Scientist: The target is a metal-binding protein from Pseudomonadota: MSRNRLIKCLSGGLLAAYSLSALAAPTIDVHSDPNCGCCSDWVAHLEEAGFDVNHHRDGDVRAIKMANGVSPELASCHTALVDGYVIEGHVPASDIKRLLEERPDVVGLTVPGMPHGSPGMETGRVDDYAVLSWTRNDSPPAIFSEYTQ

The starting antibody Fv, numbered sequentially along each chain, is: VH: EVQLQESGPSLVKPSQTLSLTCSVTGDSITNNLWSWIRKFPGNKLEYMGYIVGIGLAYYHPSLKSRISITRDTSKNQYYLQLNSVTTEDTATYYCARIVRYYWGQGTSVTVSS VL: DIVLTQSPATLSVTPGDSVSLSCRASQSVDNKLHWYQQKSHESPRLLIKYASKLQSGIPSRFSGSGSGTDFTLSINSVETEDFGMYFCQQNKSFPYTFGGGTKLEIK

In silico complex, binder last:
């Protein structure tokens, strides 16, 4: 990162000045079982949208889910981590971009199940589905986006 | 085409448990969000709760102590259980998918002695 | 709970009239306000979602407007098949809630 100025007034206790250079695309760490084909198609979708993706096929996916607050009831075939958010299932890249722009106080986003027509599930049939956000408390998940015909 | 169909008893005695089934075709209940809604005499609608398709359920606070929403993915069905019913639970009960809001036909349940 | 107040409770009209039905929320629901029609002995039918998005298969004489706390369902040139109950519903905040309904009836 190239910085053209010095921060000289740090004694005031003010928030640090941000360098607002052009930001690189965020890196997404995707964890899946080794043989998950729809996970690879989802990764391709993210890369096409401009994300830099590290796809880990050799880790303990269940342990990663547990460490990041993904309950068994929300679990899918892969779990992705980006800027402190958890992305569970076949979430469209556009919703990840909106999440990172808005920075809501949530754990992450999930698509329940594997609906046909979601990213990585382009099987010819297109089903309705929703993207949900959830929090660490017991509050109900919120609808973040809907995809309907 | 997505279709939902309620089934269960039409008459339940006070203090007993009301149990209803929603049978779903045209979508997998592991997708989307699946709800129970009831319509009282006098046309008041109450959103009772919903289940996220993989099993996590959320309930109206006034019902939380006596309601259960569960599912059986092998039968593509989800269920309502309402314990300790009173005559005030007399209503038409609907199952409905939240996304695009497909509704069942409704089933009338009367609670009386 | 977010209370939705619908007015009028009953609206008596002649086919061909244009009408507006009101739904007011006790706090902002942003655009997460939806309109249903329910005829006698039928299930509710979604007409409008997210305040203004007309659903597939719903006649274009139906339209919705509003945001925040004040919402309107409009029917241009009411037809005989339009008579029945109309409900608004919010899904901004759980528990999701319905309005008390407006009955649209023939004069």
């Amino acid at each position: 990162m190239s910085r053209n100025r010095l921060i000289k007034c740090l004694s005031g206790g003010l928030l640090a000045a941000y360098s607002l250079s052009a930001l690189a695309a965020p890196t997404i760490d995707v964890h899946s079982d080794p043989n998950c084909g729809c996970c690879s198609d989802w990764v391709a979708h993210l890369e096409e949208a401009g994300f830099d993706v590290n796809h880990h096929r050799d880790g303990d996916v269940r342990a990663i889910k547990m460490a990041n607050g993904v309950s068994p009831e929300l679990a899918s075939c892969h779990t992705a981590l980006v800027d402190g958010y958890v992305i569970e299932g076949h979430v469209p890249a556009s919703d990840i971009k909106r999440l990172l722009e808005e920075r809501p106080d949530v754990v992450g986003l999930t698509v329940p199940g594997m609906p046909h027509g979601s990213p990585g599930m382009e099987t010819g049939r297109v089903d309705d589905y929703a993207v949900l956000s959830w929090t660490r408390n017991d509050s109900p998940p919120a609808i973040f986006s809907e995809y309907t015909q | 085409e997505v279709q939902l169909q309620e089934s269960g008893p039409s008459l339940v005695k006070p203090s007993q448990t009301l149990s209803l089934t929603c049978s779903v075709t045209g979508d997998s209940i592991t997708n989307n969000l699946w709800s129970w809604i009831r319509k009282f005499p006098g046309n008041k609608l109450e959103y009772m709760g919903y289940i996220v398709g993989i099993g996590l359920a959320y309930y109206h606070p006034s019902l939380k102590s006596r309601i259960s929403i569960t599912r059986d993915t092998s039968k593509n069905q989800y269920y309502l259980q309402l314990n300790s019913v009173t005559t005030e639970d007399t209503a038409t009960y609907y199952c409905a998918r939240i996304v695009r809001y497909y509704w069942g036909q409704g089933t009338s349940v009367t609670v009386s002695s | 709970d977010i209370v939705l107040t619908q007015s009028p409770a009953t609206l008596s009209v002649t086919p061909g009239d244009s009408v507006s039905l009101s739904c007011r929320a006790s706090q902002s629901v942003d655009n997460k306000l939806h309109w249903y029609q329910q005829k006698s002995h039928e299930s509710p039918r979604l007409l409008i979602k997210y305040a203004s998005k007309l659903q597939s298969g719903i006649p274009s004489r139906f339209s919705g407007s509003g945001s925040g706390t004040d919402f309107t369902l409009s029917i241009n040139s009411v037809e005989t098949e339009d008579f029945g109950m109309y409900f608004c519903q919010q899904n901004k905040s759980f528990p999701y809630t319905f309005g008390g309904g407006t009955k649209l009836e023939i004069k």

Colleague: Every structure and binding outcome here comes from a computer prediction, not a measurement.

Scientist: What does heavy-chain N31G, in CDR-H1, do?

Colleague: It comes out behind in the prediction. N31 hydrogen-bonds to the backbone of target M114 and rests against P115, whereas glycine only grazes P112. Removing the side chain probably costs a grip on this target loop. The starting design remains the parent.

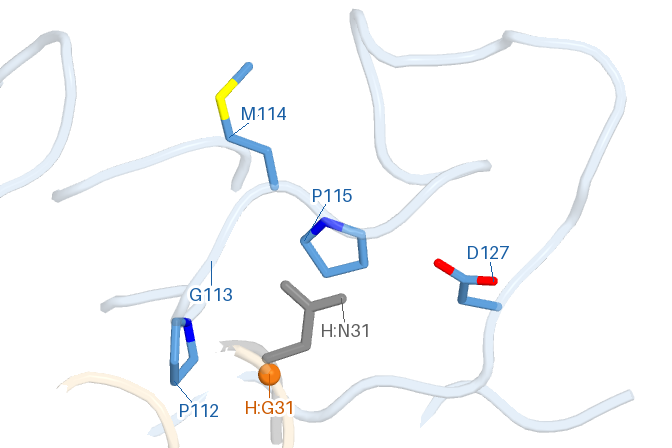
Heavy-chain N31G near target P112, M114 and P115, with the old side chain gray, the new one orange and target residues blue. Dashes in these pictures mark polar contacts in a single prediction; the discussion ignores those that don't recur across predictions.

Scientist: And heavy-chain Y58V, in CDR-H2?

Colleague: This candidate is a better predicted binder and becomes the parent. Tyrosine lies against target P140 and P141. The smaller valine keeps P140, while heavy-chain L56 picks up P141. Light-chain K32 loses its hydrogen bond to the target's I143 backbone, but compact nonpolar side chains may fit these prolines well enough to compensate.

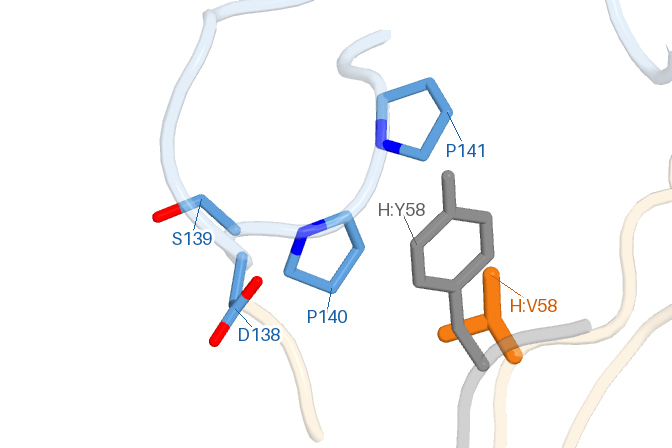
Heavy-chain Y58V beside target P140 and P141.

Scientist: How about heavy-chain Y102K with light-chain F94A?

Colleague: The pair is strongly disfavored by the calculation. In the parent, Y102 of CDR-H3 just brushes target D128, and F94 of CDR-L3 sits against P140. The candidate has no reliable modelled placement. Losing the aromatic cover on P140 is a plausible cause, but the mutations cannot be separated.

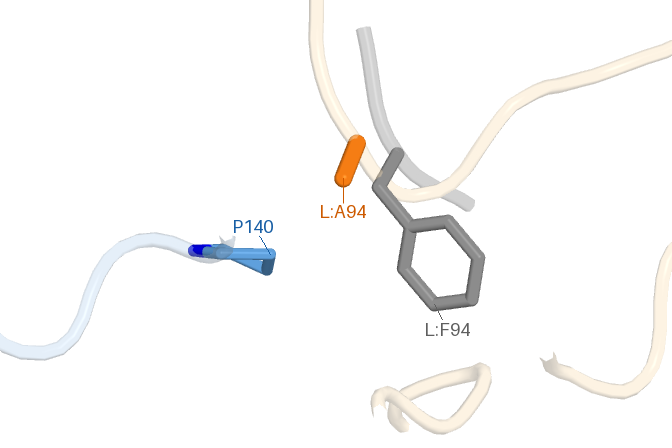
Light-chain F94A beside target P140.

Scientist: What happens with light-chain N91L, in CDR-L3?

Colleague: It is predicted to bind worse. N91 makes only glancing contact with target I143. Leucine might seem a good match for that nonpolar neighbor, yet it finds no consistent partner on the target. Heavy-chain V99 gains contact with target E146, and the contacts leave the decline unexplained.

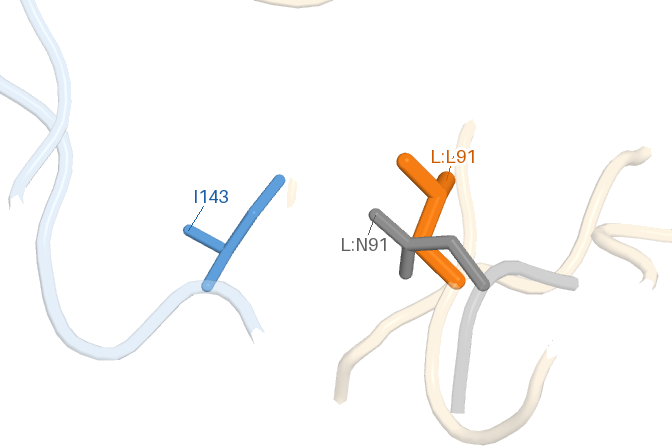
Light-chain N91L near target I143.

Scientist: Suppose heavy-chain L33I and I54N go in together?

Colleague: That candidate comes out far behind in the prediction. At position 33, in CDR-H1, isoleucine keeps leucine's contact with target L132 and adds I143. At 54, in CDR-H2, asparagine keeps target E73 but loses L74. Uncovering that leucine could be costly, though the branched isoleucine at 33 may contribute too.

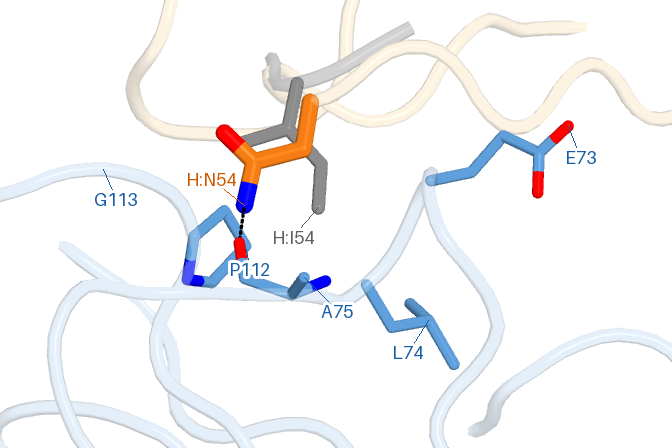
Heavy-chain I54N near target E73 and L74.

Scientist: What about heavy-chain L56F plus light-chain Y96M?

Colleague: Together they make a much poorer predicted binder. The parent's L56, in CDR-H2, nestles against target E73, L74 and P141, while Y96, in CDR-L3, skims P141. The model cannot place this candidate with confidence, so it is unclear whether the added ring at 56 or the lost ring at 96 matters more.

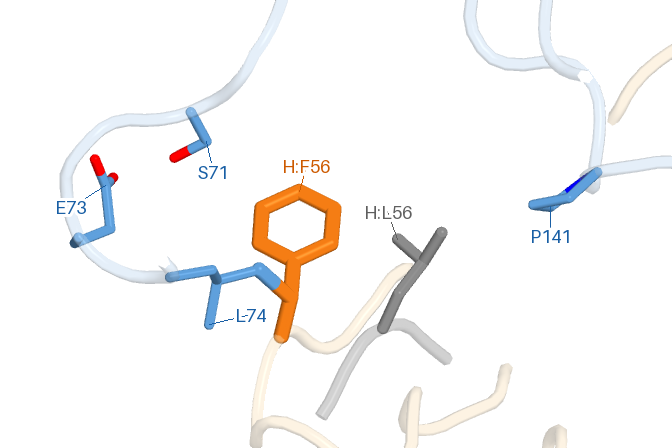
Heavy-chain L56F among target E73, L74 and P141.

Scientist: How does heavy-chain R100L, in CDR-H3, fare?

Colleague: It is predicted to bind far worse. In this parent, R100 leans on target T148 and hydrogen-bonds to the backbone of Q149. Leucine keeps T148 but cannot make the hydrogen bond, and heavy-chain V99 gains contact with target E146. A wholly nonpolar side chain may be ill suited to this polar end of the target.

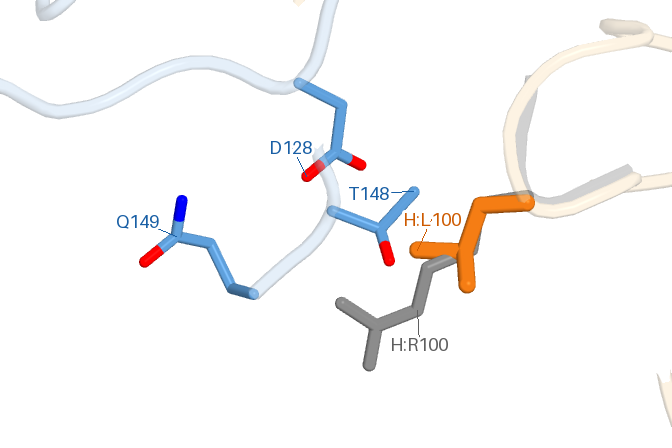
Heavy-chain R100L near target D128, T148 and Q149.

Scientist: And light-chain Y96R?

Colleague: The calculation strongly disfavors it. Tyrosine's faint contact with target P141 gives way to an equally faint one between arginine and I143. More telling, heavy-chain V99 loses its contacts with target Y129 and A130. I infer that Y96 helps position the neighboring CDR-H3, and that a long, charged replacement disturbs it.

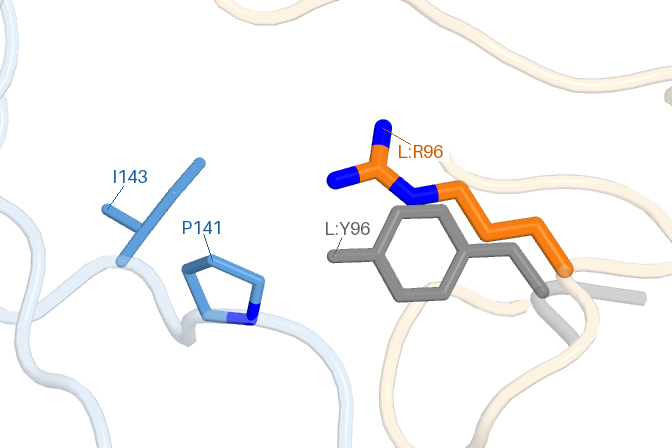
Light-chain Y96R near target P141 and I143.

Scientist: What comes of heavy-chain N32K with light-chain Y50S?

Colleague: They fall far behind in the prediction. In the parent, N32 of CDR-H1 hydrogen-bonds to the backbone of target D128, and Y50 of CDR-L2 both lies against and hydrogen-bonds to E146. No dependable binding arrangement emerges for the candidate. Lysine is much longer than asparagine and serine lacks tyrosine's reach, so either could break an anchor.

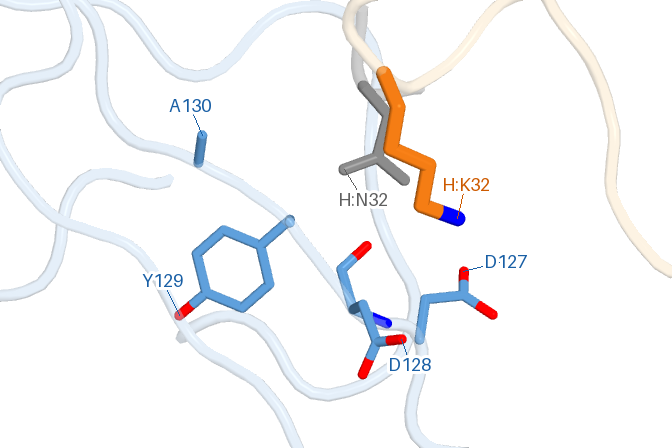
Heavy-chain N32K near target D127, D128 and Y129.

Scientist: What do heavy-chain I54Q and L56Y do together?

Colleague: This candidate is favored by the calculation and becomes the parent. Glutamine keeps isoleucine's contacts with target E73 and L74, adds P112, and hydrogen-bonds to T110 and the L74 backbone. Tyrosine retains leucine's contacts with E73, L74 and P141, and its backbone now hydrogen-bonds to that of E73. Heavy-chain R100 also gains a salt bridge to target D128. Adding hydrogen bonds while preserving the packing probably helps, though neither mutation can take sole credit.

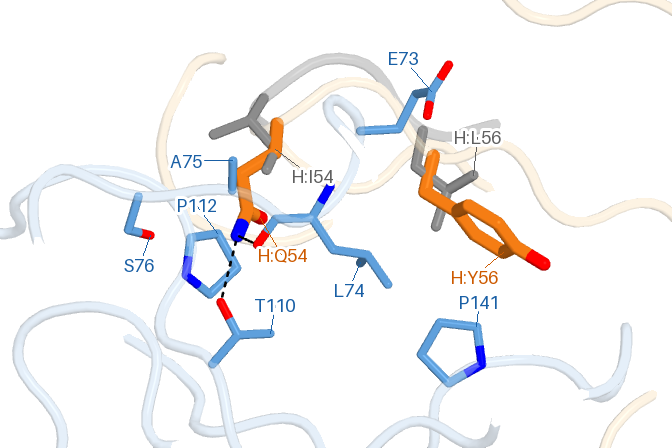
Heavy-chain I54Q and L56Y near target E73, L74, T110, P112 and P141.

Scientist: How does heavy-chain Q54S do alongside light-chain Y96R?

Colleague: Predicted binding is far worse. The parent's Q54 spans target L74, T110 and P112, while Y96 now grazes I143. The candidate's position on the target is too uncertain to interpret. Serine is probably too short to replace glutamine, but Y96R alone is already strongly disfavored in an earlier parent, so serine's share is unknown.

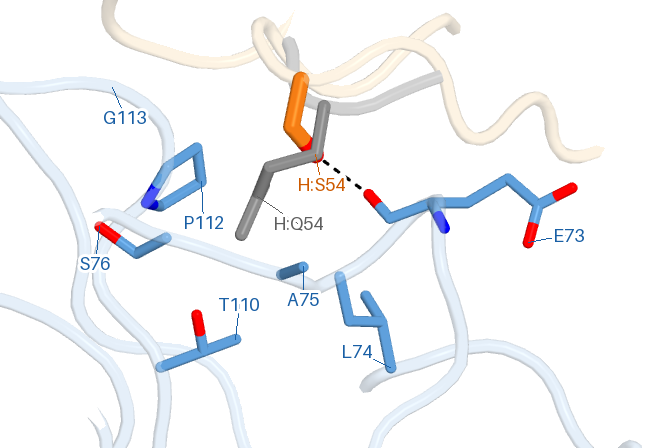
Heavy-chain Q54S near target L74, T110 and P112.

Scientist: And heavy-chain L33W combined with light-chain K49H?

Colleague: That is a far poorer predicted binder. In the parent, L33 meets target L132, and the framework residue K49 forms a salt bridge with target E146. The model finds no convincing placement for the candidate. Tryptophan may crowd the strand carrying L132, and the shorter, mostly neutral histidine is unlikely to keep the salt bridge, but neither effect is isolated.

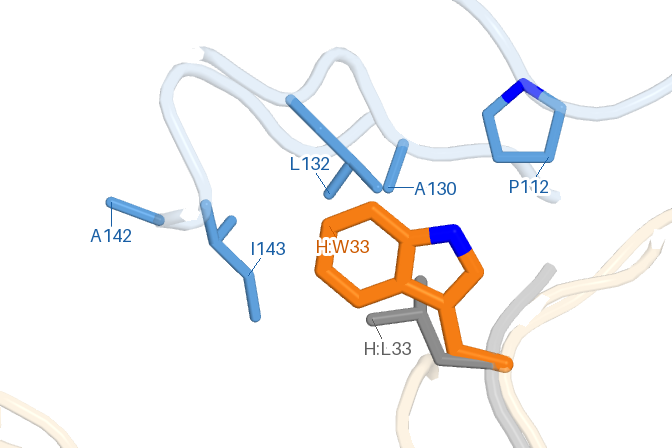
Heavy-chain L33W, laid onto the parent's pose, near target P112, L132 and I143.

Scientist: What about heavy-chain Y56L with R100T?

Colleague: It comes out ahead in the prediction, and both mutations carry forward into the new parent. The restored leucine keeps tyrosine's contacts with target E73, L74 and P141, including the backbone hydrogen bond, so these need no ring. Threonine stays against target T148 but gives up arginine's salt bridge to D128. Heavy-chain V99 gains contact with target E146, while heavy-chain Y50 loses its hydrogen bond to the P141 backbone and light-chain K49 its salt bridge to E146.

Those losses make the gain hard to explain from contacts, and the credit cannot be divided. Threonine, being small and polar, may suit position 100 in a way leucine does not.

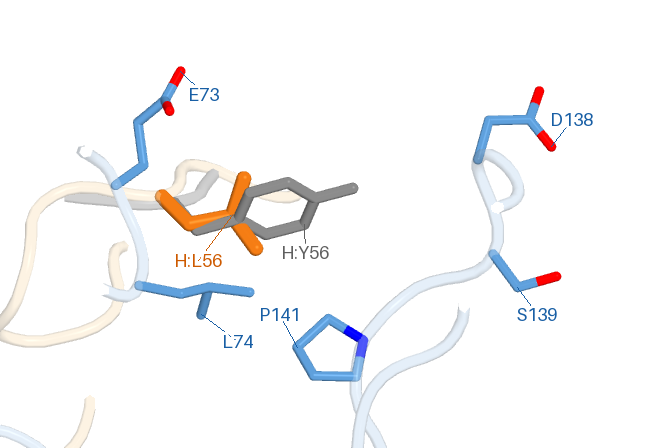
Heavy-chain Y56L beside target E73, L74 and P141.

Scientist: How does heavy-chain Q54N compare?

Colleague: The calculation disfavors it. Asparagine still touches target L74, but loses P112 and the hydrogen bonds to T110 and the L74 backbone. Heavy-chain L56 also loses its backbone hydrogen bond with target E73. The amide is the same but sits one carbon closer to the main chain, so reach appears to matter here.

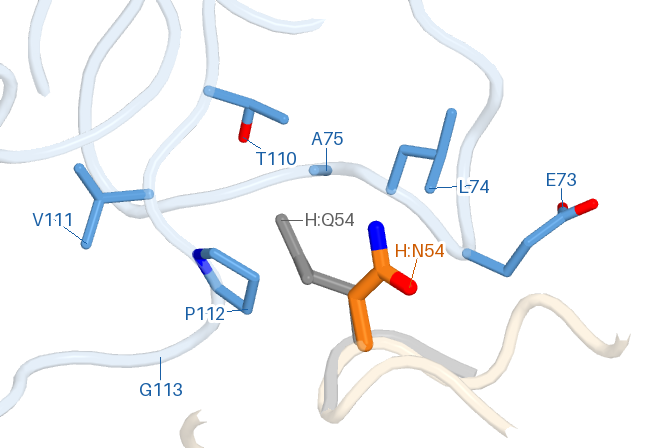
Heavy-chain Q54N near target E73, L74, T110 and P112.

Scientist: What happens with heavy-chain R97Q and V99L, both in CDR-H3?

Colleague: The candidate is predicted to bind much worse. Arginine's salt bridge with target D128 dwindles to a passing contact from glutamine. Leucine keeps valine's contacts with A130 and E146 and adds Y129. Farther away, heavy-chain T30 loses its backbone hydrogen bond with target G113, and Q54 lets go of L74. The lost charge, the added bulk or both may shift the binder.

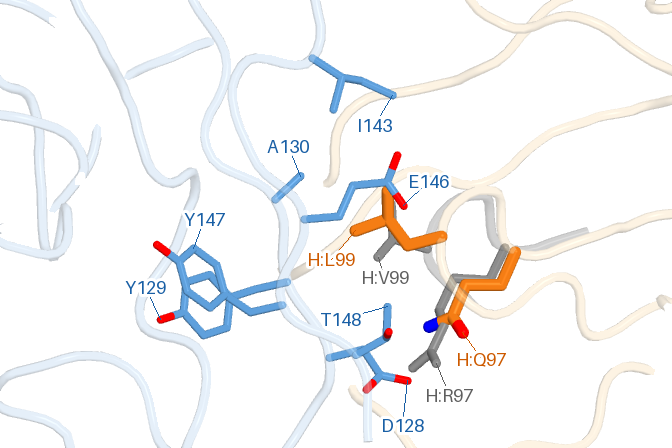
Heavy-chain R97Q and V99L near target D128, Y129, A130 and E146.

Scientist: And heavy-chain N31R with G53R?

Colleague: This pair lands far behind in the prediction. The parent's N31 holds the backbone of target M114 and touches P115, while G53, in CDR-H2, lightly contacts P112. The modelled complex is too uncertain to show new contacts. Long arginines may not fit against this loop, though either could be responsible.

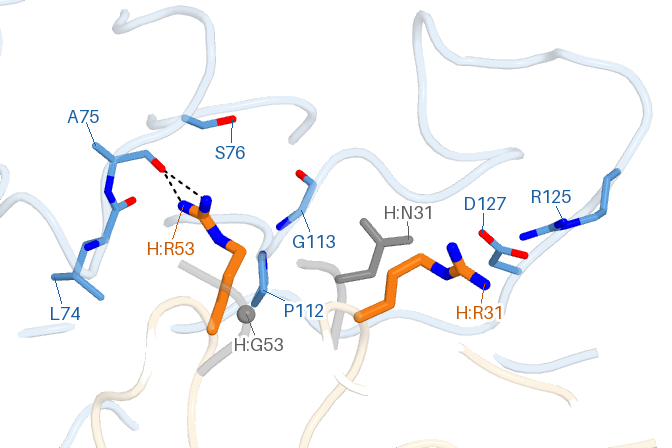
Heavy-chain N31R and G53R near target P112, G113 and D127.

Scientist: Which design is best overall?

Colleague: The one carrying heavy-chain I54Q, Y58V and R100T, with L56 restored and the light chain unchanged. It is predicted to bind far better than the start, and its interface is modelled confidently. Its sequence is: VH: EVQLQESGPSLVKPSQTLSLTCSVTGDSITNNLWSWIRKFPGNKLEYMGYIVGQGLAVYHPSLKSRISITRDTSKNQYYLQLNSVTTEDTATYYCARIVTYYWGQGTSVTVSS VL: DIVLTQSPATLSVTPGDSVSLSCRASQSVDNKLHWYQQKSHESPRLLIKYASKLQSGIPSRFSGSGSGTDFTLSINSVETEDFGMYFCQQNKSFPYTFGGGTKLEIK

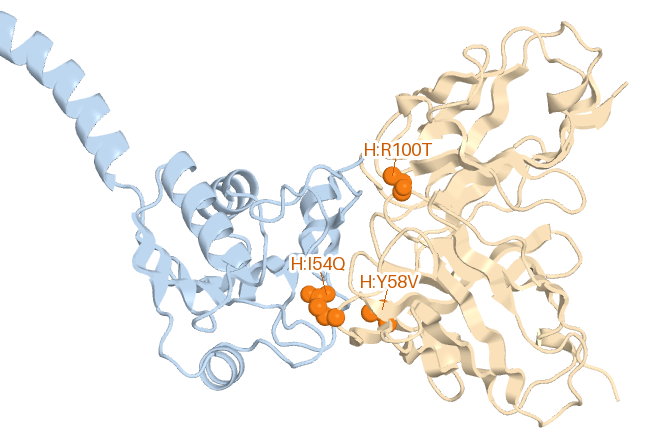
The final complex, with the target pale blue, the binder pale orange and side chains that differ from the start as orange spheres.

Scientist: So what does this target want from a binder?

Colleague: The predictions favor hydrogen bonds to the target's backbone, supported by compact nonpolar packing. Heavy-chain 54 does best with a side chain that both packs and hydrogen-bonds, as glutamine does across target L74, T110 and P112. Heavy-chain L56 and V58 cover target P141 and P140, helped by light-chain F94, while heavy-chain L33 and V52 meet target L132.

On the polar side, the favored design keeps heavy-chain N31 and N32 for the target's M114 and D128 backbones, positively charged heavy-chain R97 for the D128 side chain, and light-chain Y50 for target E146. Heavy-chain V99 and T100 give small side chains to the surface around target A130, E146 and T148. Several of these positions change only in paired mutations or not at all, so their individual importance is less certain.

The calculations argue against glycine at heavy-chain 31, a shortened side chain at heavy-chain 54, leucine at heavy-chain 100 or light-chain 91, and arginine at light-chain 96. Pairs that add bulk at heavy-chain 31, 32, 33, 53 or 99 are also disfavored. Even residues with little target contact, such as light-chain N91 and Y96, appear worth keeping.